# Design review of a minibinder against Hnt1

The target is adenosine 5'-monophosphoramidase Hnt1 from Schizosaccharomyces pombe.

Target sequence: MSCIFCKIVKGDIPCVKLAETALSLAFLDIAPTSKGHALVIPKEHAAKMHELSDESCADILPLVKKVTKAIGPENYNVLQNNGRIAHQFVDHVHFHIIPKPNEEYGLGVGWPSYPISPEEIKALGEEISSKIK

Starting binder sequence: GYKELLKPYKDLTFKEFLKQLKEDHPEFFSPDDDEAETYAMALELFYTLKMQGADALDKVEKSMQ

In silico complex, binder last:
């Protein structure tokens, strides 16, 4: 399947470009949730963040920071989604910068609390940390 | 072609475009398409229409056939 963000990186589909590095591209979201809603994407095609090379992954957040400062929001979210149920609809890693100027615009959040005991938290922590290389 | 079909939508927001496209032209979508496949198709059409104009939709039409 052809990827629209790959087409934008190649210049096959134009965008309102904000900034570019050797590894990353920043541009305005064409369907913004608030004024200044921008995307920062790696030029490397990967569907999920953990599938990106370390080099591409490391390049992204400095660019997100620079672009955020230029947009200048007082309050904002930086959001990156992986998978359909986590609300990813384009299978190319993209980081949203979403200004939150008021309650009407920007990202709305309302997620549940997960019930877990202190004993379960400790056990989970040991399991996960034992897998980190 | 896509140029004539989609030209009336040029002034819509993406949310409006997606809704109207699904209602008016379900033939752009396979019955097996999930929500994300539908979104990606609509997004490519929307980008083309907004950023390049209706005439560029012929190129998108060819790539999808």
């Amino acid at each position: 399947m052809s990827c629209i963000f790959c087409k934008i990186v190649k210049g096959d589909i134009p965008c309102v470009k904000l900034a570019e590095t050797a590894l990353s591209l920043a541009f305005l979201d064409i369907a913004p949730t608030s004024k200044g809603h921008a995307l920062v994407i790696p030029k490397e095609h990967a569907a999920k963040m953990h599938e990106l090379s370390d080099e591409s992954c490391a390049d992204i957040l400095p660019l997100v920071k620079k672009v955020t400062k230029a947009i200048g929001p007082e309050n904002y979210n930086v959001l990156q989604n992986n998978g359909r149920i986590a609300h990813q609809f384009v299978d190319h890693v993209h980081f949203h910068i979403i200004p939150k100027p008021n309650e009407e615009y920007g990202l709305g959040v309302g997620w549940p609390s997960y019930p877990i005991s202190p004993e379960e938290i400790k056990a989970l922590g040991e399991e996960i940390s034992s897998k980190i290389k | 072609g896509y140029k004539e079909l989609l030209k009336p939508y040029k002034d819509l927001t993406f949310k409006e475009f997606l809704k109207q496209l699904k209602e008016d032209h379900p033939e752009f979508f396979s019955p097996d398409d999930d929500e994300a496949e539908t979104y990606a198709m609509a997004l490519e059409l929307f980008y083309t229409l907004k950023m390049q104009g209706a005439d560029a939709l012929d190129k998108v039409e060819k790539s999808m056939q």

All structures and binding outcomes here are predicted by computation, not measured.

1. The first mutant carries Q52G in binder helix 3, where the glutamine rests against target P14. With this substitution, binding would probably be slightly improved. G52 only grazes target P14, so the contacts do not explain the gain. This mutant becomes the parent sequence.

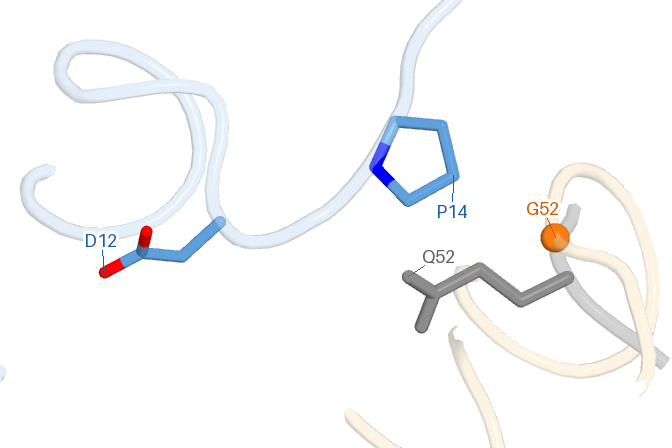
Binder Q52G, with the old side chain in gray, the new residue in orange, and target D12 and P14 in blue. Each close-up shows one of several predicted models, with close polar atoms joined by dashes; the text counts only contacts that most of the models share.

2. L43K replaces a helix 3 leucine that lies against target I4, and S63E changes a helix 4 serine with no lasting target contact. Predicted affinity decreases relative to the parent sequence, which is kept. The mutant cannot be placed reliably on the target. A charge beside the nonpolar target I4 is a plausible cause, though the two substitutions are not separated.

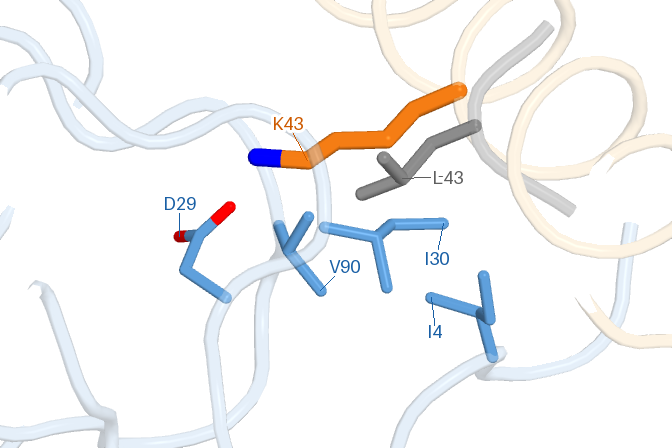
Binder L43K with target I4, D29, I30 and V90.

3. A40S and Y47R both fall in helix 3, where A40 brushes target F89 and Y47 nestles among target I4, I8, I13 and I30. With both in place, modelled binding is weaker than for the parent sequence, and neither is retained. No dependable bound structure emerges. Arginine probably suits this isoleucine cluster less well than an aromatic ring, although A40S may contribute.

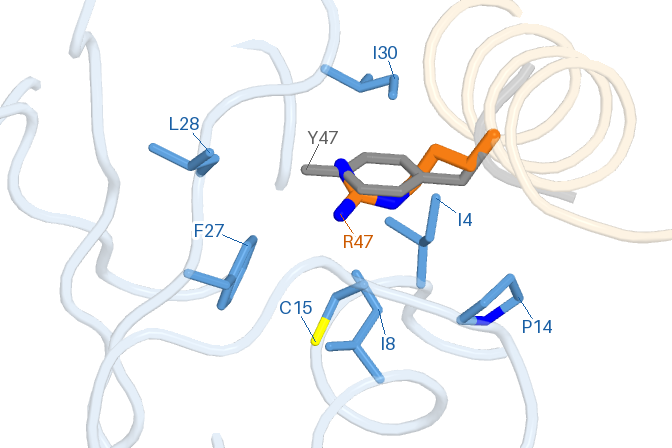
Binder Y47R with target I4, I8, F27, I30 and nearby residues.

4. K7E reverses the charge of a binder helix 1 residue that has no regular partner on the target. In the prediction, association seems to hold, and the parent sequence stays. Binder E7 also lies outside the interface, which likely explains why the charge matters little.

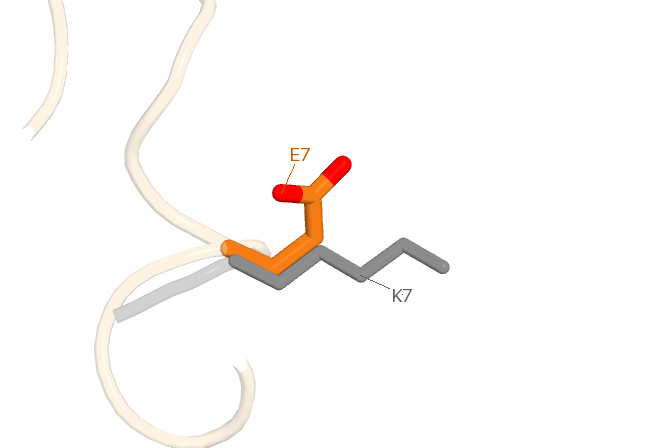
Binder K7E, with no target residue near enough to draw.

5. This mutant combines F28I, in a binder loop off the interface, with Y47W and M51E in helix 3. Y47 occupies the target's isoleucine cluster, and M51 covers target P14, C15, V16 and I30. The substitutions leave the predicted hold on the target about as it was, and none is carried forward. Binder W47 keeps the isoleucines, reaches target F5, F27 and D29, and hydrogen-bonds to the backbone of target P14. However, E51 gives up target C15 and V16, binder E35 and L43 lose target F89 and I4 respectively, and binder I28 remains unengaged. Gains at position 47 may be cancelling losses elsewhere.

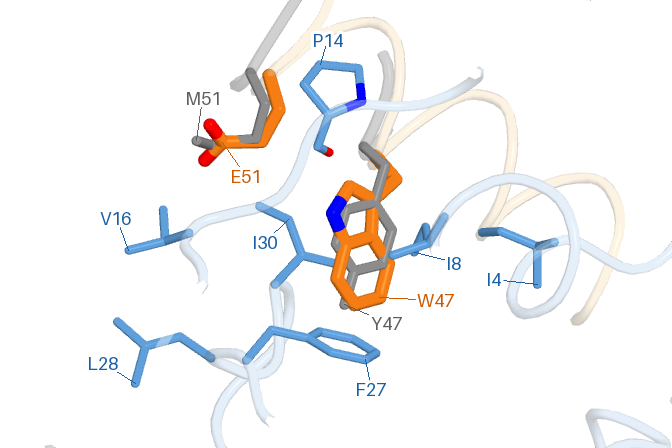
Binder Y47W and M51E with target I4, I8, P14, V16, F27, L28 and I30.

6. L43F and G52Y add aromatic rings to helix 3, where L43 meets target I4 and G52 skims target P14. The calculations indicate that the pair strongly disfavors complex formation, so the parent sequence stands. No trustworthy binding arrangement is found. Either larger side chain could crowd the helix away from the target.

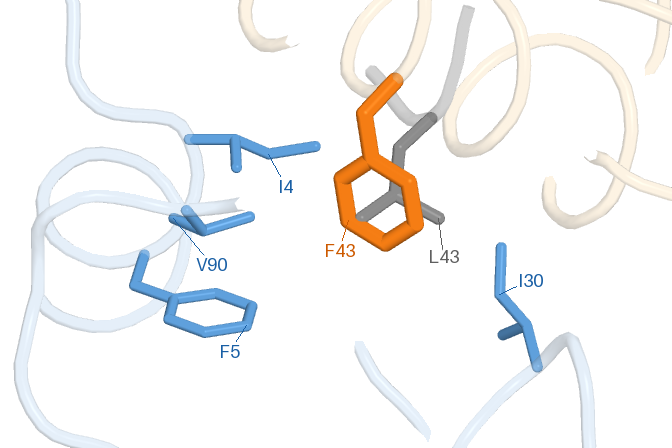
Binder L43F with target I4, F5, I30 and V90.

7. F14L shrinks a helix 2 residue that leans on target A31, while M41Y alters a helix 3 residue without a stable target contact. With these substitutions, binding would probably be compromised, and both are dropped. The modelled placement is too uncertain to read contacts from. The cost could come from losing the ring at position 14, adding one at 41, or both.

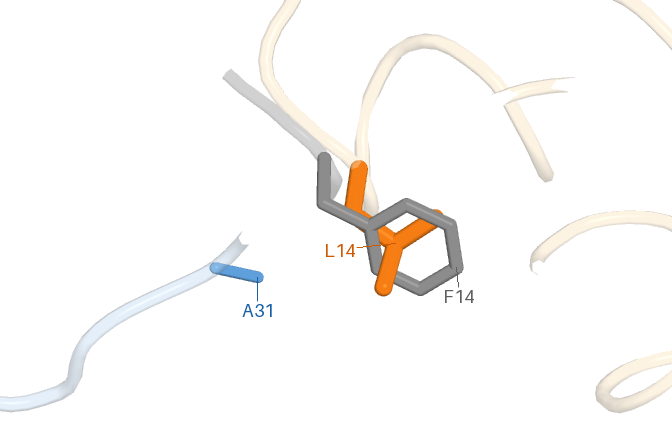
Binder F14L beside target A31.

8. F14L, at the contact with target A31, is now paired with L6F, at a helix 1 position outside the interface. Computed affinity decreases slightly relative to the parent sequence, which remains. Binder L14 still reaches target A31. Binder M41 and M64 pick up target M1 and Y47 adds target C15, but K50 loses target I30. Leucine thus appears able to fill position 14, hinting that M41Y contributes to the larger loss in mutant 7, although F14L is never tested alone.

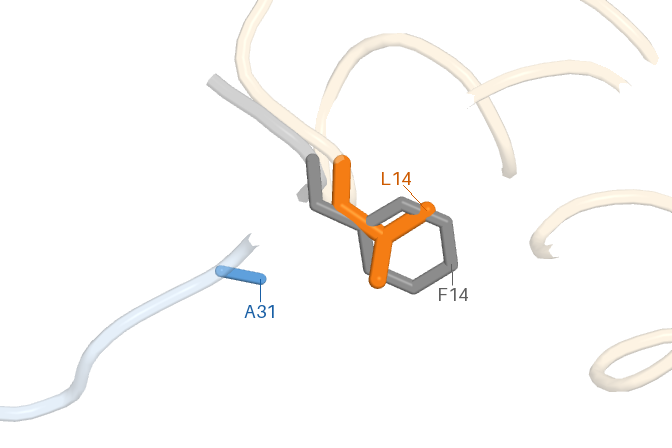
The F14L substitution in the binder, with target A31.

9. T38K and A40E put charges into helix 3, where T38 makes no consistent target contact and A40 only brushes target F89. With both in place, predicted binding is stronger, and the mutant becomes the parent sequence. Binder E40 lies against target M1 and I4 and hydrogen-bonds to the I4 backbone. Binder Y47 gains a hydrogen bond to the backbone of target I30, while E35 loses target F89. Target I4 sits at the start of a helix, where exposed backbone NH groups typically welcome a carboxylate. Since K38 stays off the target, E40 is the likelier contributor, though the pair is tested together.

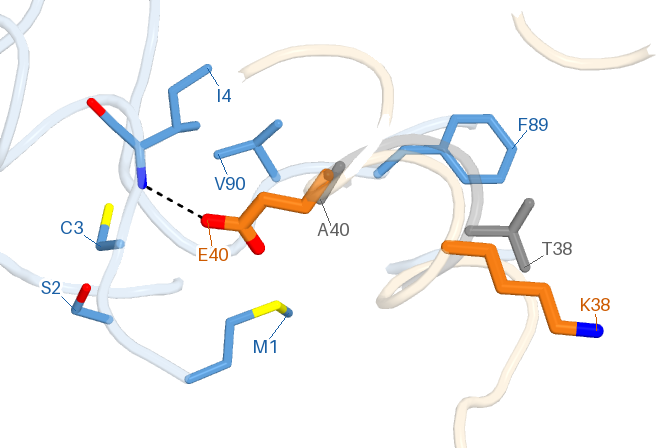
Binder A40E and T38K with target M1, S2, C3, I4, F89 and V90.

10. K10L and F17M change residues in helices 1 and 2 that do not engage the target. They come with Y47F, where the tyrosine contacts target I4, I8, I13, C15, F27 and I30 and hydrogen-bonds to the I30 backbone. Modelled association seems to deteriorate sharply, and the parent sequence is kept. No reliable complex is obtained. Losing the hydroxyl may matter, but earlier parent sequences dock without that hydrogen bond, so the other substitutions may also be disturbing the binder's fold.

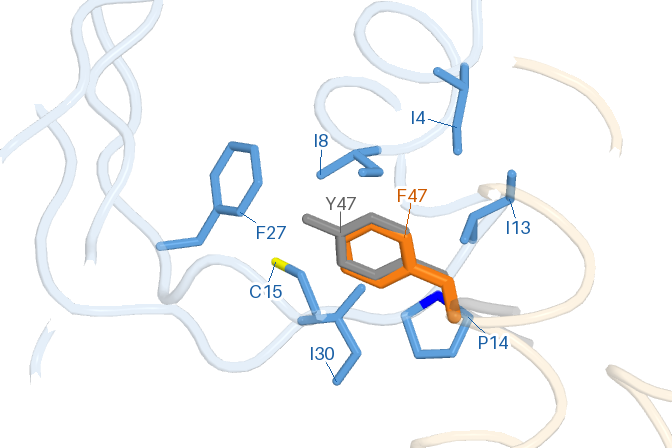
Binder Y47F with target I4, I8, I13, P14, C15, F27 and I30.

11. E35A and F46V trim two helix 3 side chains. E35 no longer has a steady partner on the target, whereas F46 presses on target I30. The pair leaves the predicted hold much looser and is discarded. The binder's position on the target becomes uncertain. Valine may be too short to cover target I30, though losing E35 could also play a part.

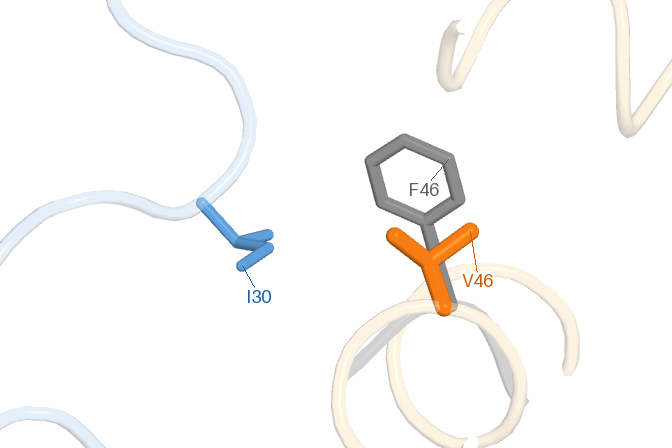
Binder F46V beside target I30.

12. Q20K in helix 2 joins E37D and Y47W in helix 3. Q20 is off the interface, E37 grazes target M1, and Y47 fills the target's isoleucine cluster while bonding to the I30 backbone. The calculations indicate that this set favors complex formation, and it becomes the parent sequence. Binder W47 contacts target I4, F5, I8, I13, F27 and I30, and its hydrogen bond goes to the backbone of target P14. Binder K20 stays clear of the target, and D37 only skims target R84. The larger indole plausibly fills the pocket better while still offering a hydrogen-bond donor. Its similar fit in mutant 5 brings no net gain, perhaps because of M51E, but neither mutant isolates Y47W.

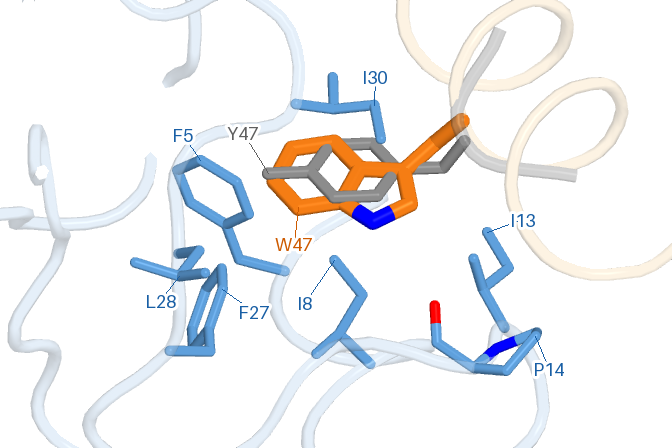
Binder Y47W with target F5, I8, I13, P14, F27, L28 and I30.

13. M64Y replaces a helix 4 methionine that has no persistent target contact. Binding would probably be about unchanged, and the parent sequence stays. Y64 lightly touches target S2 and K7, and binder M51 adds target C15. These contacts at the rim appear too marginal to matter.

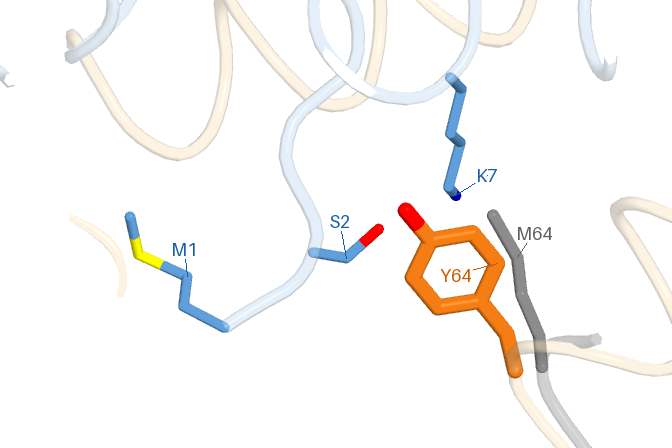
Binder M64Y with target M1, S2 and K7.

14. E40A and W47Y restore two starting residues in helix 3. E40 bonds to the backbone of target I4 and contacts target I4 and V90, while W47 fills the hydrophobic pocket and bonds to the backbone of target P14. With both reverted, predicted binding is far weaker than for the parent sequence, which is retained. A40 merely grazes target M1 and F89. Y47 lacks the contact with target F5, and neither its hydrogen bonds to the backbone of target L28 and I30 nor a new salt bridge from binder D37 to target R84 makes up the loss. Because binder K20, D37 and K38 are still present, this points to E40, W47 or both as a main source of the earlier gains.

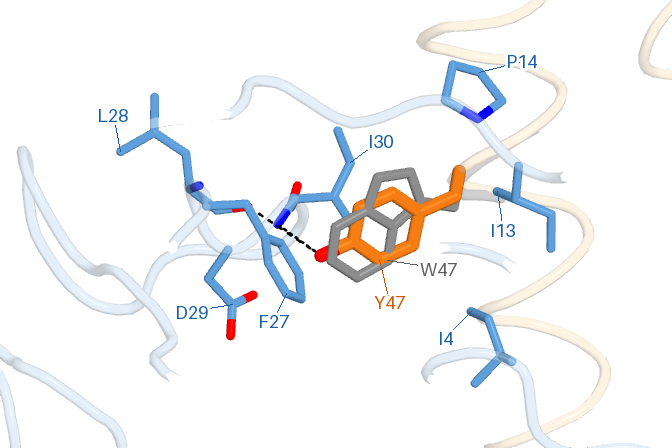
Binder W47Y with target I4, I13, P14, F27, L28, D29 and I30.

15. E40Y, M41Q and F46K all alter helix 3, where E40 bonds to the backbone of target I4, M41 now rests on target M1, and F46 covers target I30. Computed association seems to deteriorate greatly, and the parent sequence stands. No convincing bound arrangement remains. Removing the carboxylate and placing a charge beside target I30 are both plausible causes, but the three substitutions cannot be told apart.

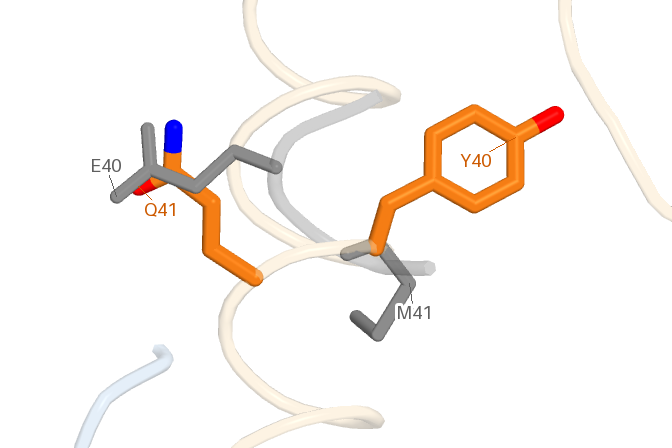
Binder E40Y and M41Q, with the old binder laid onto the new pose and no target residue near enough to draw.

The best design overall is mutant 12, which carries Q20K, E37D, T38K, A40E, Y47W and Q52G. It is predicted to bind far better than the starting design, with moderate confidence in the modelled interface.

Final binder sequence: GYKELLKPYKDLTFKEFLKKLKEDHPEFFSPDDDEADKYEMALELFWTLKMGGADALDKVEKSMQ

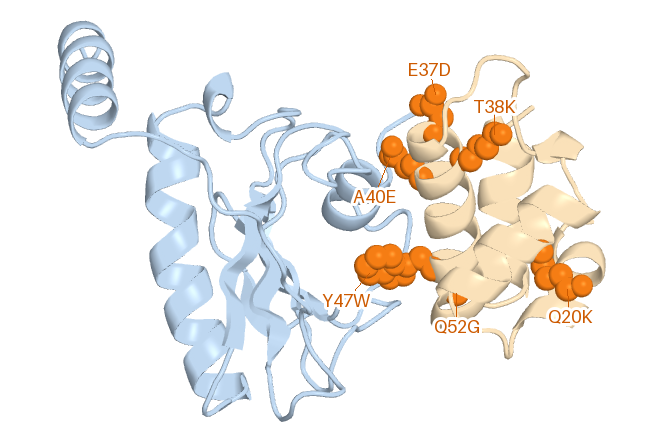
The final complex, with the target in pale blue, the binder in pale orange, and side chains that differ from the start as orange spheres.

The predictions favor a binder that lays helix 3 across the target's hydrophobic patch around I4, I8, I13 and I30. The best-supported choice is tryptophan at binder position 47, filling the pocket and bonding to the target P14 backbone, together with glutamate at 40, bonding to the target I4 backbone. Around them, the models favor keeping nonpolar binder side chains: L43 on target I4, F46 on target I30, M51 on target P14, V16 and I30, M41 on target M1, and F14 on target A31. Salt bridges from binder E44 to target K7 and from binder D34 to target R84 line the edges, along with binder A36 and Y39 on target F89 and K50 on target I30, though none of these positions is varied.

The predictions argue against positive charges at binder positions 43, 46 and 47, a smaller side chain at 46, phenylalanine at 47, loss of the carboxylate at 40, and added bulk at 43 and 52 together. Each of these cautions is inferred from mutants with more than one substitution.